The target is a four-helix bundle protein from Verrucomicrobiota, and the sequence shown may be one domain of it.

Target sequence: MPFSHEKLIVYQKSIHFVGWTKELLDSLPSGSYNIRNQFERASMSIPLNIAEGNGKFSDKDRCRFFQVAHGSALECAACLDVLVAQKYKEADQVKSGKDLLTEIVNLIYGLLKRFDSFLVSEEQNSYGYEEGDYEED

Starting binder sequence: DEEERLRQYLVTVAQLLHLLEEDSELFDEVLEKAQRYLGDHGVPRISVAELREIYREHGRRSPEAFADAVRARR

Predicted complex (target, then binder):
Amino acid sequence: MPFSHEKLIVYQKSIHFVGWTKELLDSLPSGSYNIRNQFERASMSIPLNIAEGNGKFSDKDRCRFFQVAHGSALECAACLDVLVAQKYKEADQVKSGKDLLTEIVNLIYGLLKRFDSFLVSEEQNSYGYEEGDYEED
Amino acid sequence: DEEERLRQYLVTVAQLLHLLEEDSELFDEVLEKAQRYLGDHGVPRISVAELREIYREHGRRSPEAFADAVRARR
Repeated sequence: MPFSHEKLIVYQKSIHFVGWTKELLDSLPSGSYNIRNQFERASMSIPLNIAEGNGKFSDKDRCRFFQVAHGSALECAACLDVLVAQKYKEADQVKSGKDLLTEIVNLIYGLLKRFDSFLVSEEQNSYGYEEGDYEED
Repeated sequence: DEEERLRQYLVTVAQLLHLLEEDSELFDEVLEKAQRYLGDHGVPRISVAELREIYREHGRRSPEAFADAVRARR
């Protein structure tokens, strides 16, 4: 299966997730502005980082963006848990979103594993040898 | 190839903008992120205001039309 098909699948699911979050958040009271904004920002970050990673030339750069997308998906799961803990939503109201996030996380992990395998074969027999980050922090 | 990746990115942007209120802070943030991406990928002279205008004229209707119109500004 071509690599672009796998990226298309996770991209489409992440767009669907963003649509689902919009519907969920439209019913929140006005006093929930901060959690709403945080969740919306995290949800948008998933497909944007998948698309941006797909546009990069090097596998190292692609992996960086896919890792950000992965972290954003986990942040979304945490935001759903917070909405339930704060009594804005019931557990069954967020279940389908959490199930979709689980699918998204697993798909991103699969993309990252393909790159890790590729990068590992480049580095073979390395015991903690560091690839040059393109820039120093 | 790079053209297709740029097109896919711009389609993503328009699809997300469809889900946001046009006067929202997050709508503006998505456009700002898109402008920075475009600067790195061959469309360096496009402003956020121009992206917003292209969205209003083409992108509301079709994510593909948004991508085509932005790419035509190169």

Every structure and outcome below was computed by a prediction model, and none has been tested in the laboratory.

### Round 1: Leu20→Asn / Glu21→Lys

Both substitutions fell in the loop after the binder's first helix. Leu20 lay against the target's Met44, while Glu21 only grazed the target's Lys22. Leu20→Asn / Glu21→Lys vs. the reference, here the starting design: predicted equivalent. The reference was kept. Asn20 still touched Met44 and gained a hydrogen bond to Lys22, whereas Lys21 made no lasting contact. The new polar contact may have offset the loss of greasy surface against Met44.

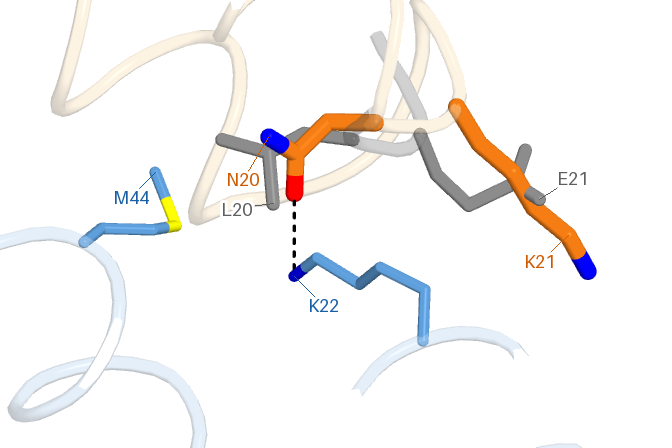
Leu20→Asn / Glu21→Lys beside the target's Lys22 and Met44, with the old side chains in gray, the new ones in orange and the target in blue. Each close-up shows one of several predicted models, with close polar atoms joined by dashes; the text goes by what most predictions agree on, which may be fewer bonds.

### Round 2: Lys33→Arg

Lys33, on the binder's second helix, rested on the target's Leu48. With Lys33→Arg, predicted binding improved over the reference, and Arg33 was carried forward. The arginine kept the contact with Leu48, and added a hydrogen bond to the target's Asn49 and a salt bridge with its Glu52. A likely reason is that arginine's broad, charged end can serve an acidic and a polar neighbor at once.

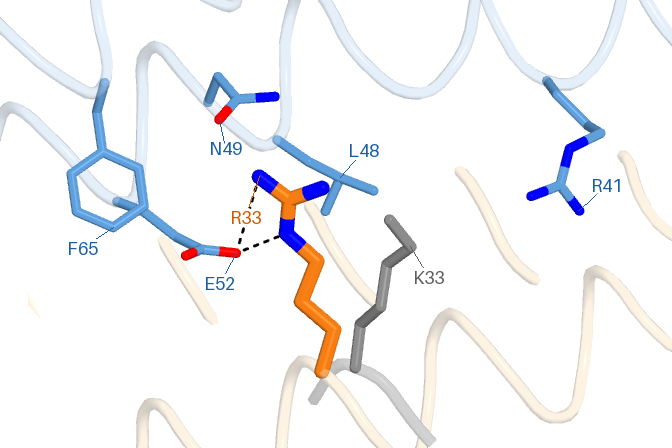
Lys33→Arg near the target's Leu48, Asn49 and Glu52, with Arg41 and Phe65 also drawn.

### Round 3: Leu19→Gln / Glu29→Gln

Leu19, near the end of the first helix, packed against the target's Val18. Glu29, on the second helix, formed a salt bridge with the target's Arg41. Regarding the target, the Leu19→Gln / Glu29→Gln variant was predicted to be a worse binder than the reference, which stayed in place. Gln19 still met Val18, but Gln29 held no steady contact. The binder's Arg5 gained a hydrogen bond to the backbone of the target's Asn54, though it also lay near the like-charged Arg62. Neutral glutamine cannot replace the lost charge pairing, which probably contributed; the two changes were not separated here.

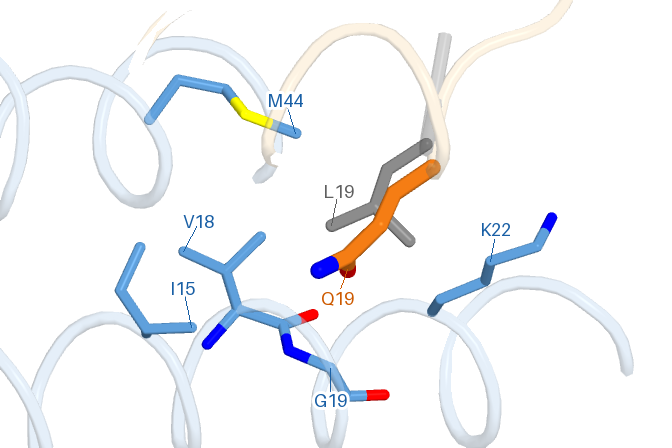
Leu19→Gln among the target's Ile15, Val18, Gly19, Lys22 and Met44.

### Round 4: Tyr9→Met / Thr12→Met

These positions lie on the first helix. Tyr9 packed against the target's Ala51 and Glu52, and Thr12 touched the target's Tyr11 and hydrogen-bonded to it. The predicted affinity of the Tyr9→Met / Thr12→Met variant, set against the reference, came out far behind, so neither methionine was kept. The model could not place either one reliably. Methionine has no hydroxyl group, so the loss of polar character beside Tyr11 and Glu52 may have hurt.

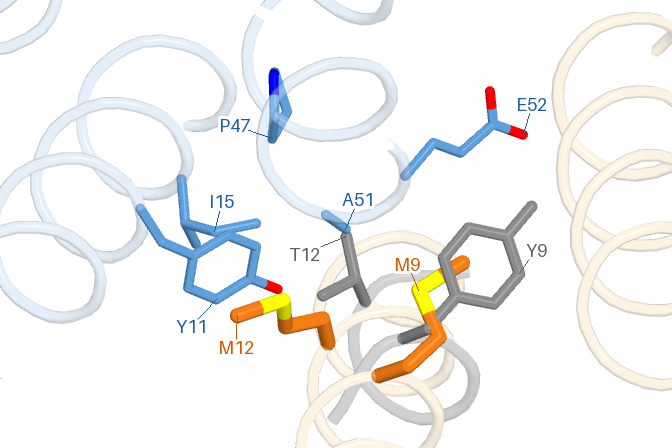
Tyr9→Met / Thr12→Met beside the target's Tyr11, Ile15, Pro47, Ala51 and Glu52.

### Round 5: Arg5→Gln / Glu29→Gln

Arg5, early in the first helix, rested on the target's Met1 and Asn54, and Glu29 again paired with Arg41. Given Arg5→Gln / Glu29→Gln, the variant was expected to fall short of the reference in binding the target, and the reference stood. Neither glutamine settled into a dependable position. Both substitutions removed a charge, and at position 29 that charge had a clear partner; the share owed to Arg5 remains unknown.

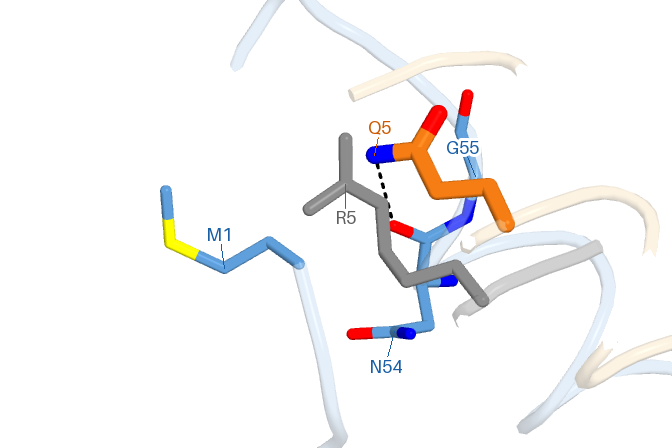
Arg5→Gln near the target's Met1, Asn54 and Gly55.

### Round 6: Leu19→Lys

Position 19 was now changed alone, starting from the leucine that packed on the target's Val18. Leu19→Lys vs. the reference: predicted weaker. Leucine therefore stayed. Lys19 touched both Val18 and Gly19, while Arg5 of the binder lost its contact with Asn54. More contact did not mean a better prediction. A charged side chain is probably a poor match for nonpolar Val18, and the target's own Lys22 is close by.

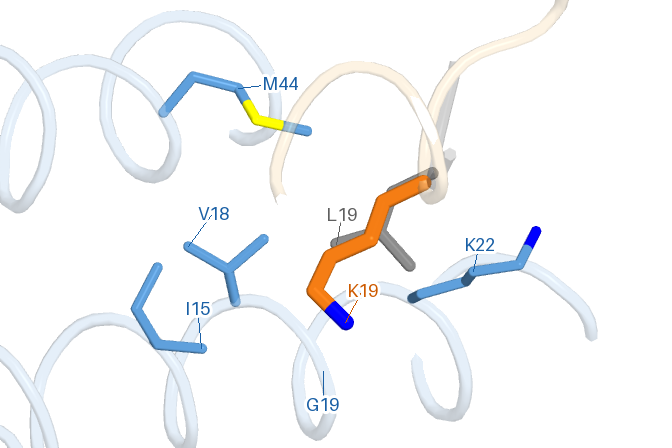
Leu19→Lys near the target's Ile15, Val18, Gly19, Lys22 and Met44.

### Round 7: Glu29→Tyr / Asp40→Ala

Glu29 held its salt bridge with the target's Arg41. Asp40, farther along the second helix, made only slight contact with the target's Lys56. With Glu29→Tyr / Asp40→Ala, predicted binding deteriorated greatly versus the reference, which was retained. Neither new side chain had a trustworthy placement. Tyrosine is aromatic but uncharged, so loss of the pairing with Arg41 is a plausible cause, although the pair was tested only together.

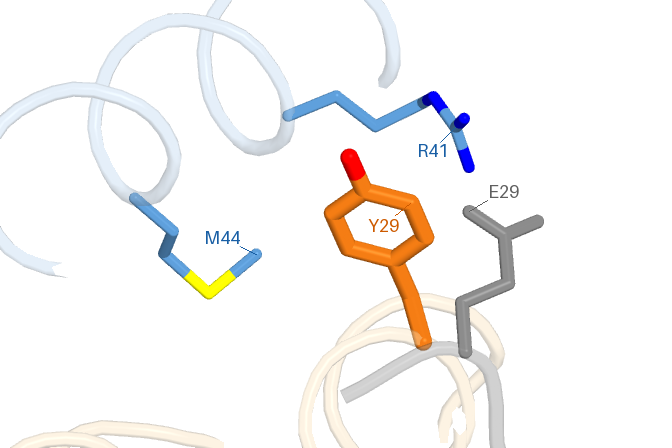
Glu29→Tyr near the target's Arg41 and Met44.

### Round 8: Glu29→Ile

This round changed position 29 by itself, again replacing the glutamate paired with the target's Arg41. Regarding the target, the Glu29→Ile variant was predicted to be a worse binder than the reference, and Glu29 remained. The position of Ile29 was uncertain in the model. Isoleucine is nonpolar and cannot answer the positive charge of Arg41, the likeliest explanation for the decline.

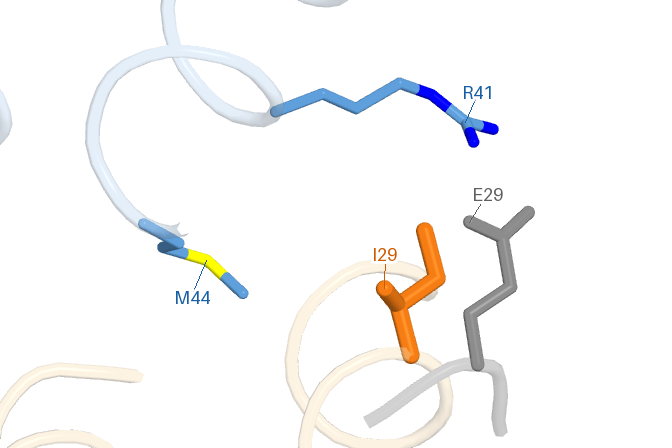
Glu29→Ile near the target's Arg41 and Met44.

### Round 9: Leu26→Glu / Arg33→Ala

On the second helix, Leu26 packed against the target's Glu40 and Arg41. Arg33 touched Leu48 and Glu52, with a hydrogen bond to Asn49 and a salt bridge to Glu52. The predicted affinity of the Leu26→Glu / Arg33→Ala variant, set against the reference, came out far behind; both original residues stayed. The model gave no reliable position for either replacement. Alanine cannot form Arg33's polar contacts, and Glu26 would bring a negative charge toward Glu40, so either change could have contributed.

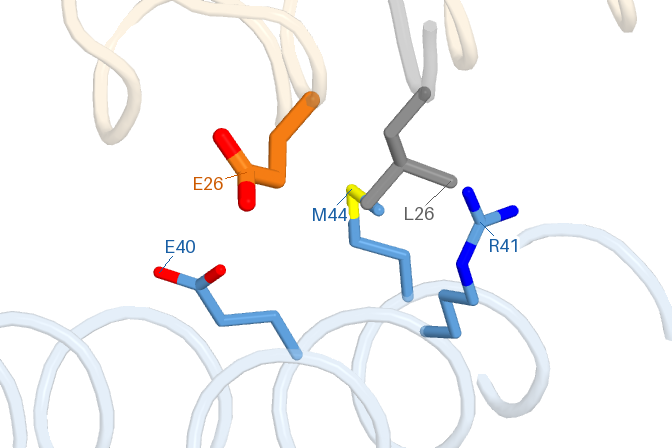
Leu26→Glu near the target's Glu40, Arg41 and Met44.

### Round 10: Asp1→Glu / Leu26→Val

Asp1, in the loop at the binder's start, brushed the target's Met1, while Leu26 packed on Glu40 and Arg41. Given Asp1→Glu / Leu26→Val, the variant was expected to surpass the reference by a wide margin in binding the target. Both substitutions were carried forward. Val26 kept only Glu40, and Glu1 had no steady contact. Elsewhere, Gln8 gained a hydrogen bond to the target's Tyr11 and Tyr9 gained one to Glu52, while Arg5 lost Asn54 and His41 lost a hydrogen bond to the backbone of Gly55. These mixed shifts do not explain so large a gain.

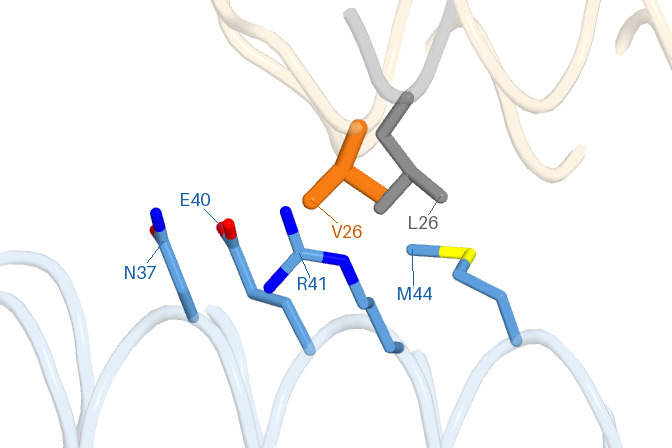
Leu26→Val near the target's Asn37, Glu40, Arg41 and Met44.

### Round 11: Glu2→Asp / Asp40→Glu

Glu2, at the start of the first helix, packed on the target's loop residue Phe57. Asp40 had no steady contact in the new reference. Glu2→Asp / Asp40→Glu vs. the reference: predicted equivalent. Neither substitution was adopted. Asp2 only skimmed Phe57, while Glu40 formed a salt bridge with the target's Lys56. Both changes preserved charge, which may be why so little was altered.

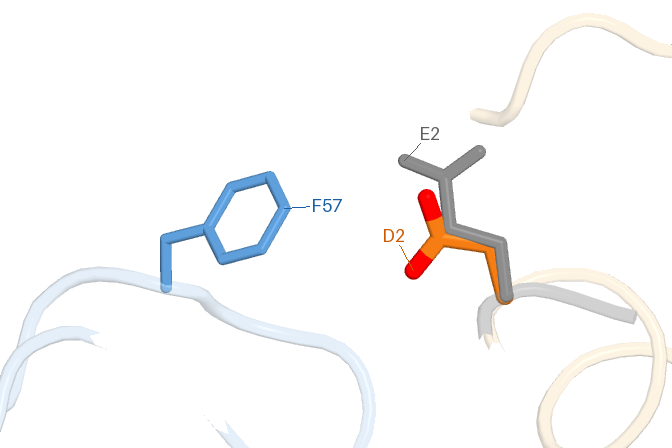
Glu2→Asp beside the target's Phe57.

### Round 12: Leu20→Val

The loop residue Leu20 packed on the target's Met44. With Leu20→Val, predicted binding deteriorated versus the reference, so leucine was retained. Val20 still reached Met44, but the hydrogen bond between the binder's Tyr9 and the target's Glu52 disappeared. Valine is smaller and probably covers Met44 less well. Asn20 in the first round was no larger, but it had gained a polar contact with Lys22.

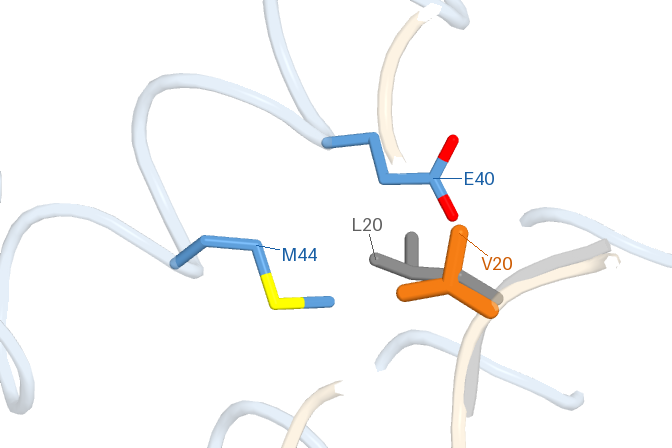
Leu20→Val beside the target's Glu40 and Met44.

### Round 13: Gln8→Gly / Leu19→Met

On the first helix, Gln8 packed on the target's Tyr11 and hydrogen-bonded to it, while Leu19 touched Val18, Gly19 and Lys22. Regarding the target, the Gln8→Gly / Leu19→Met variant was predicted to be a better binder than the reference, and both substitutions were kept. Gly8 only grazed His5 and Glu6. Met19 held Val18 and Lys22. Thr12 gained a hydrogen bond to His5 and lost Pro47, Val30 reached Met44, and Tyr9 lost its hydrogen bond to Glu52. Methionine keeps position 19 nonpolar, which fits Val18, but the gain cannot be assigned to either substitution.

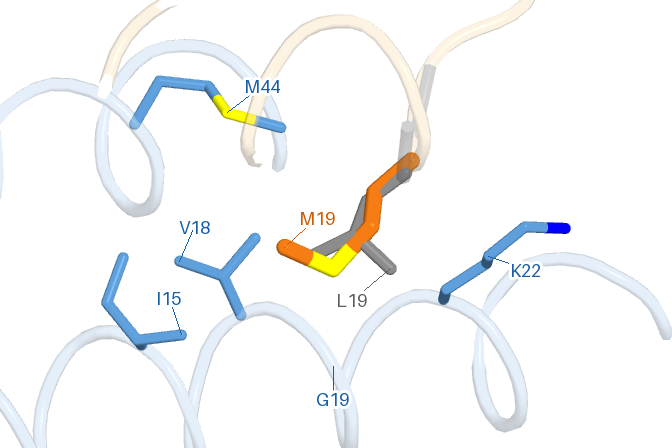
Leu19→Met among the target's Ile15, Val18, Gly19, Lys22 and Met44.

### Round 14: Tyr37→Phe

Tyr37, on the second helix, packed against the target's Glu52. The predicted affinity of the Tyr37→Phe variant, set against the reference, came out behind, and tyrosine stayed. Phe37 kept the same contact, and Arg5 even gained a hydrogen bond to the backbone of Gly55. The substitution removes only a hydroxyl group, so a less polar ring may suit charged Glu52 less well; the contacts themselves do not show why.

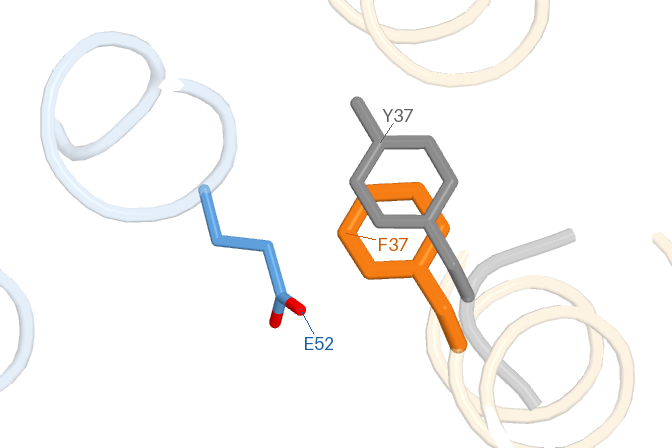
Tyr37→Phe beside the target's Glu52.

### Round 15: Glu25→Phe / Glu29→Ser

Both glutamates, on the second helix, formed salt bridges with the target's Arg41. Given Glu25→Phe / Glu29→Ser, the variant was expected to fall far short of the reference in binding the target. Both glutamates were retained. Neither Phe25 nor Ser29 kept a steady contact. The substitutions left Arg41 without either acidic partner, a probable cause of the large loss.

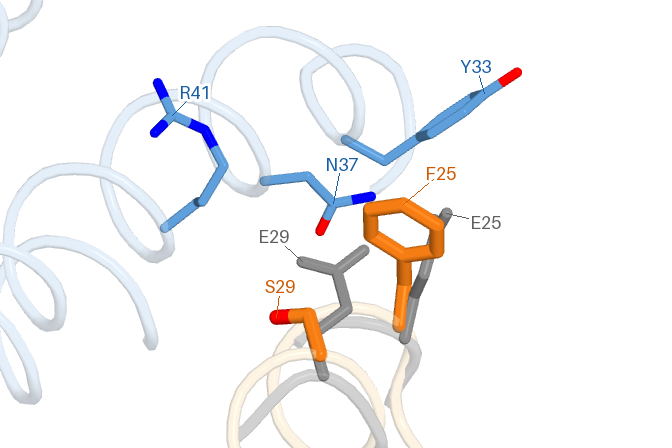
Glu25→Phe / Glu29→Ser near the target's Tyr33, Asn37 and Arg41.

### Round 16: Met19→Leu / Val26→Ala

Met19 packed on the target's Val18 and Lys22, and Val26 on Glu40. Met19→Leu / Val26→Ala vs. the reference: predicted far weaker. The reference kept its methionine and valine. Leu19 touched Val18 and Gly19 but no longer Lys22, and Ala26 still met Glu40. Alanine's smaller side chain may leave the site underfilled, but the modest contact changes do not account for the size of the drop.

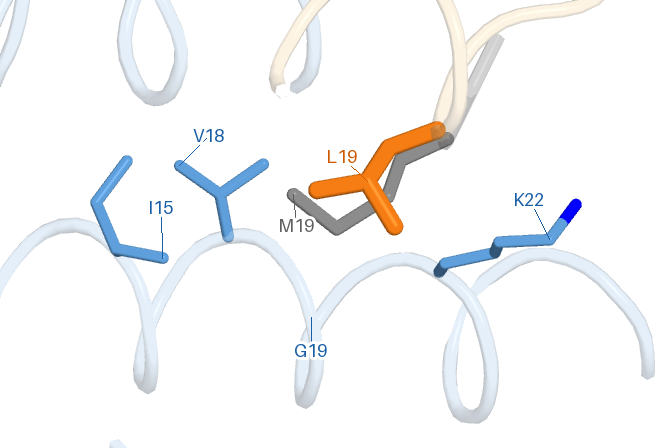
Met19→Leu near the target's Ile15, Val18, Gly19 and Lys22.

### Round 17: Asp40→Glu

Asp40, on the second helix, had no steady contact with the target. With Asp40→Glu, predicted binding held steady versus the reference, and aspartate was left in place. Glu40 made no steady contact either, and the salt bridge to Lys56 seen in round 11 did not recur. The charge was unchanged and the position lay away from the target, so a neutral result is unsurprising.

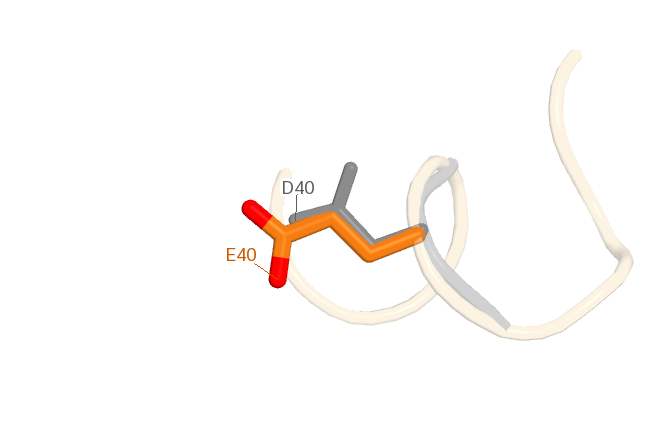
Asp40→Glu, with no target residue close enough to be drawn.

### Round 18: Arg7→Glu / Thr12→Arg

On the first helix, Arg7 grazed the target's Glu6, and Thr12 packed on Tyr11 with hydrogen bonds to His5 and Tyr11. Regarding the target, the Arg7→Glu / Thr12→Arg variant was predicted to be a much worse binder than the reference, which remained unchanged. Neither new side chain was placed with confidence. Arginine is far bulkier than threonine, and Glu7 would put like charge near Glu6; either could have contributed.

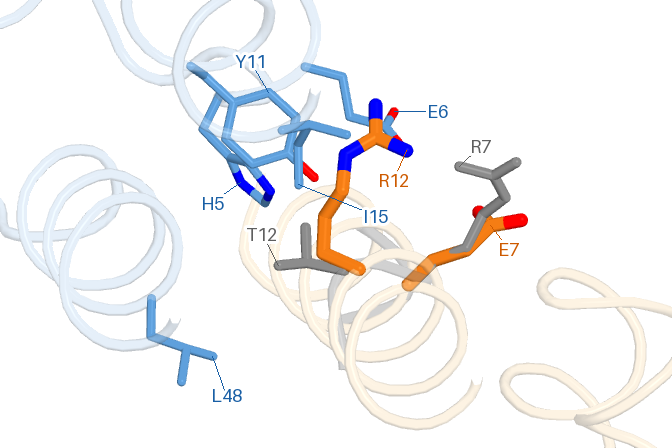
Arg7→Glu / Thr12→Arg, laid onto the reference's pose, near the target's His5, Glu6, Tyr11, Ile15 and Leu48.

### The final design

The best design overall was the reference set in round 13. It carries Asp1→Glu, Gln8→Gly, Leu19→Met, Leu26→Val and Lys33→Arg, and is predicted to bind far better than the starting design.

Final binder sequence: EEEERLRGYLVTVAQLLHMLEEDSEVFDEVLERAQRYLGDHGVPRISVAELREIYREHGRRSPEAFADAVRARR

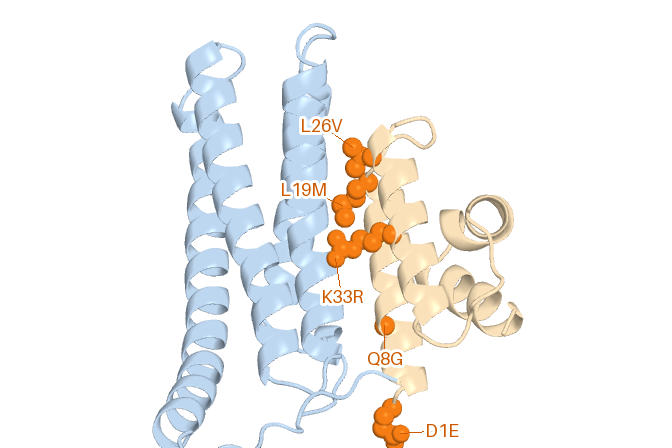
The whole final complex, with the target in pale blue, the binder in pale orange and the side chains that differ from the start as orange spheres.

### What this target wants from a binder

The predictions favor acidic side chains facing the target's Arg41. Glu29 is the best supported: isoleucine alone weakened predicted binding, and every other replacement, though tested in company, also fell behind. Glu25 pairs with the same arginine but was never tested apart from Glu29. At position 33, arginine is favored over lysine, with Leu48, Asn49 and Glu52 as its partners.

Nonpolar side chains suit the patch around Val18 and Met44. Position 19 disfavored lysine; methionine is present in the best design, but its advantage over leucine was never isolated. Leucine is favored over valine at position 20. Val26 came with a large gain shared with Asp1→Glu, so its own worth is uncertain. Leu16 also packs in this region but was not varied.

Near Tyr11 and Glu52, the predictions favor keeping Thr12, Tyr9 and Tyr37. Only Tyr37 was tested alone, where losing its hydroxyl was unfavorable. Positions 2 and 40 tolerated the exchange of one acidic residue for another.

The changes to avoid are removing the negative charge opposite Arg41, putting a positive charge against Val18, and trimming Leu20 to valine. Bulky or greasy replacements at Thr12 are also best avoided, though more cautiously, since they were tested only alongside other substitutions.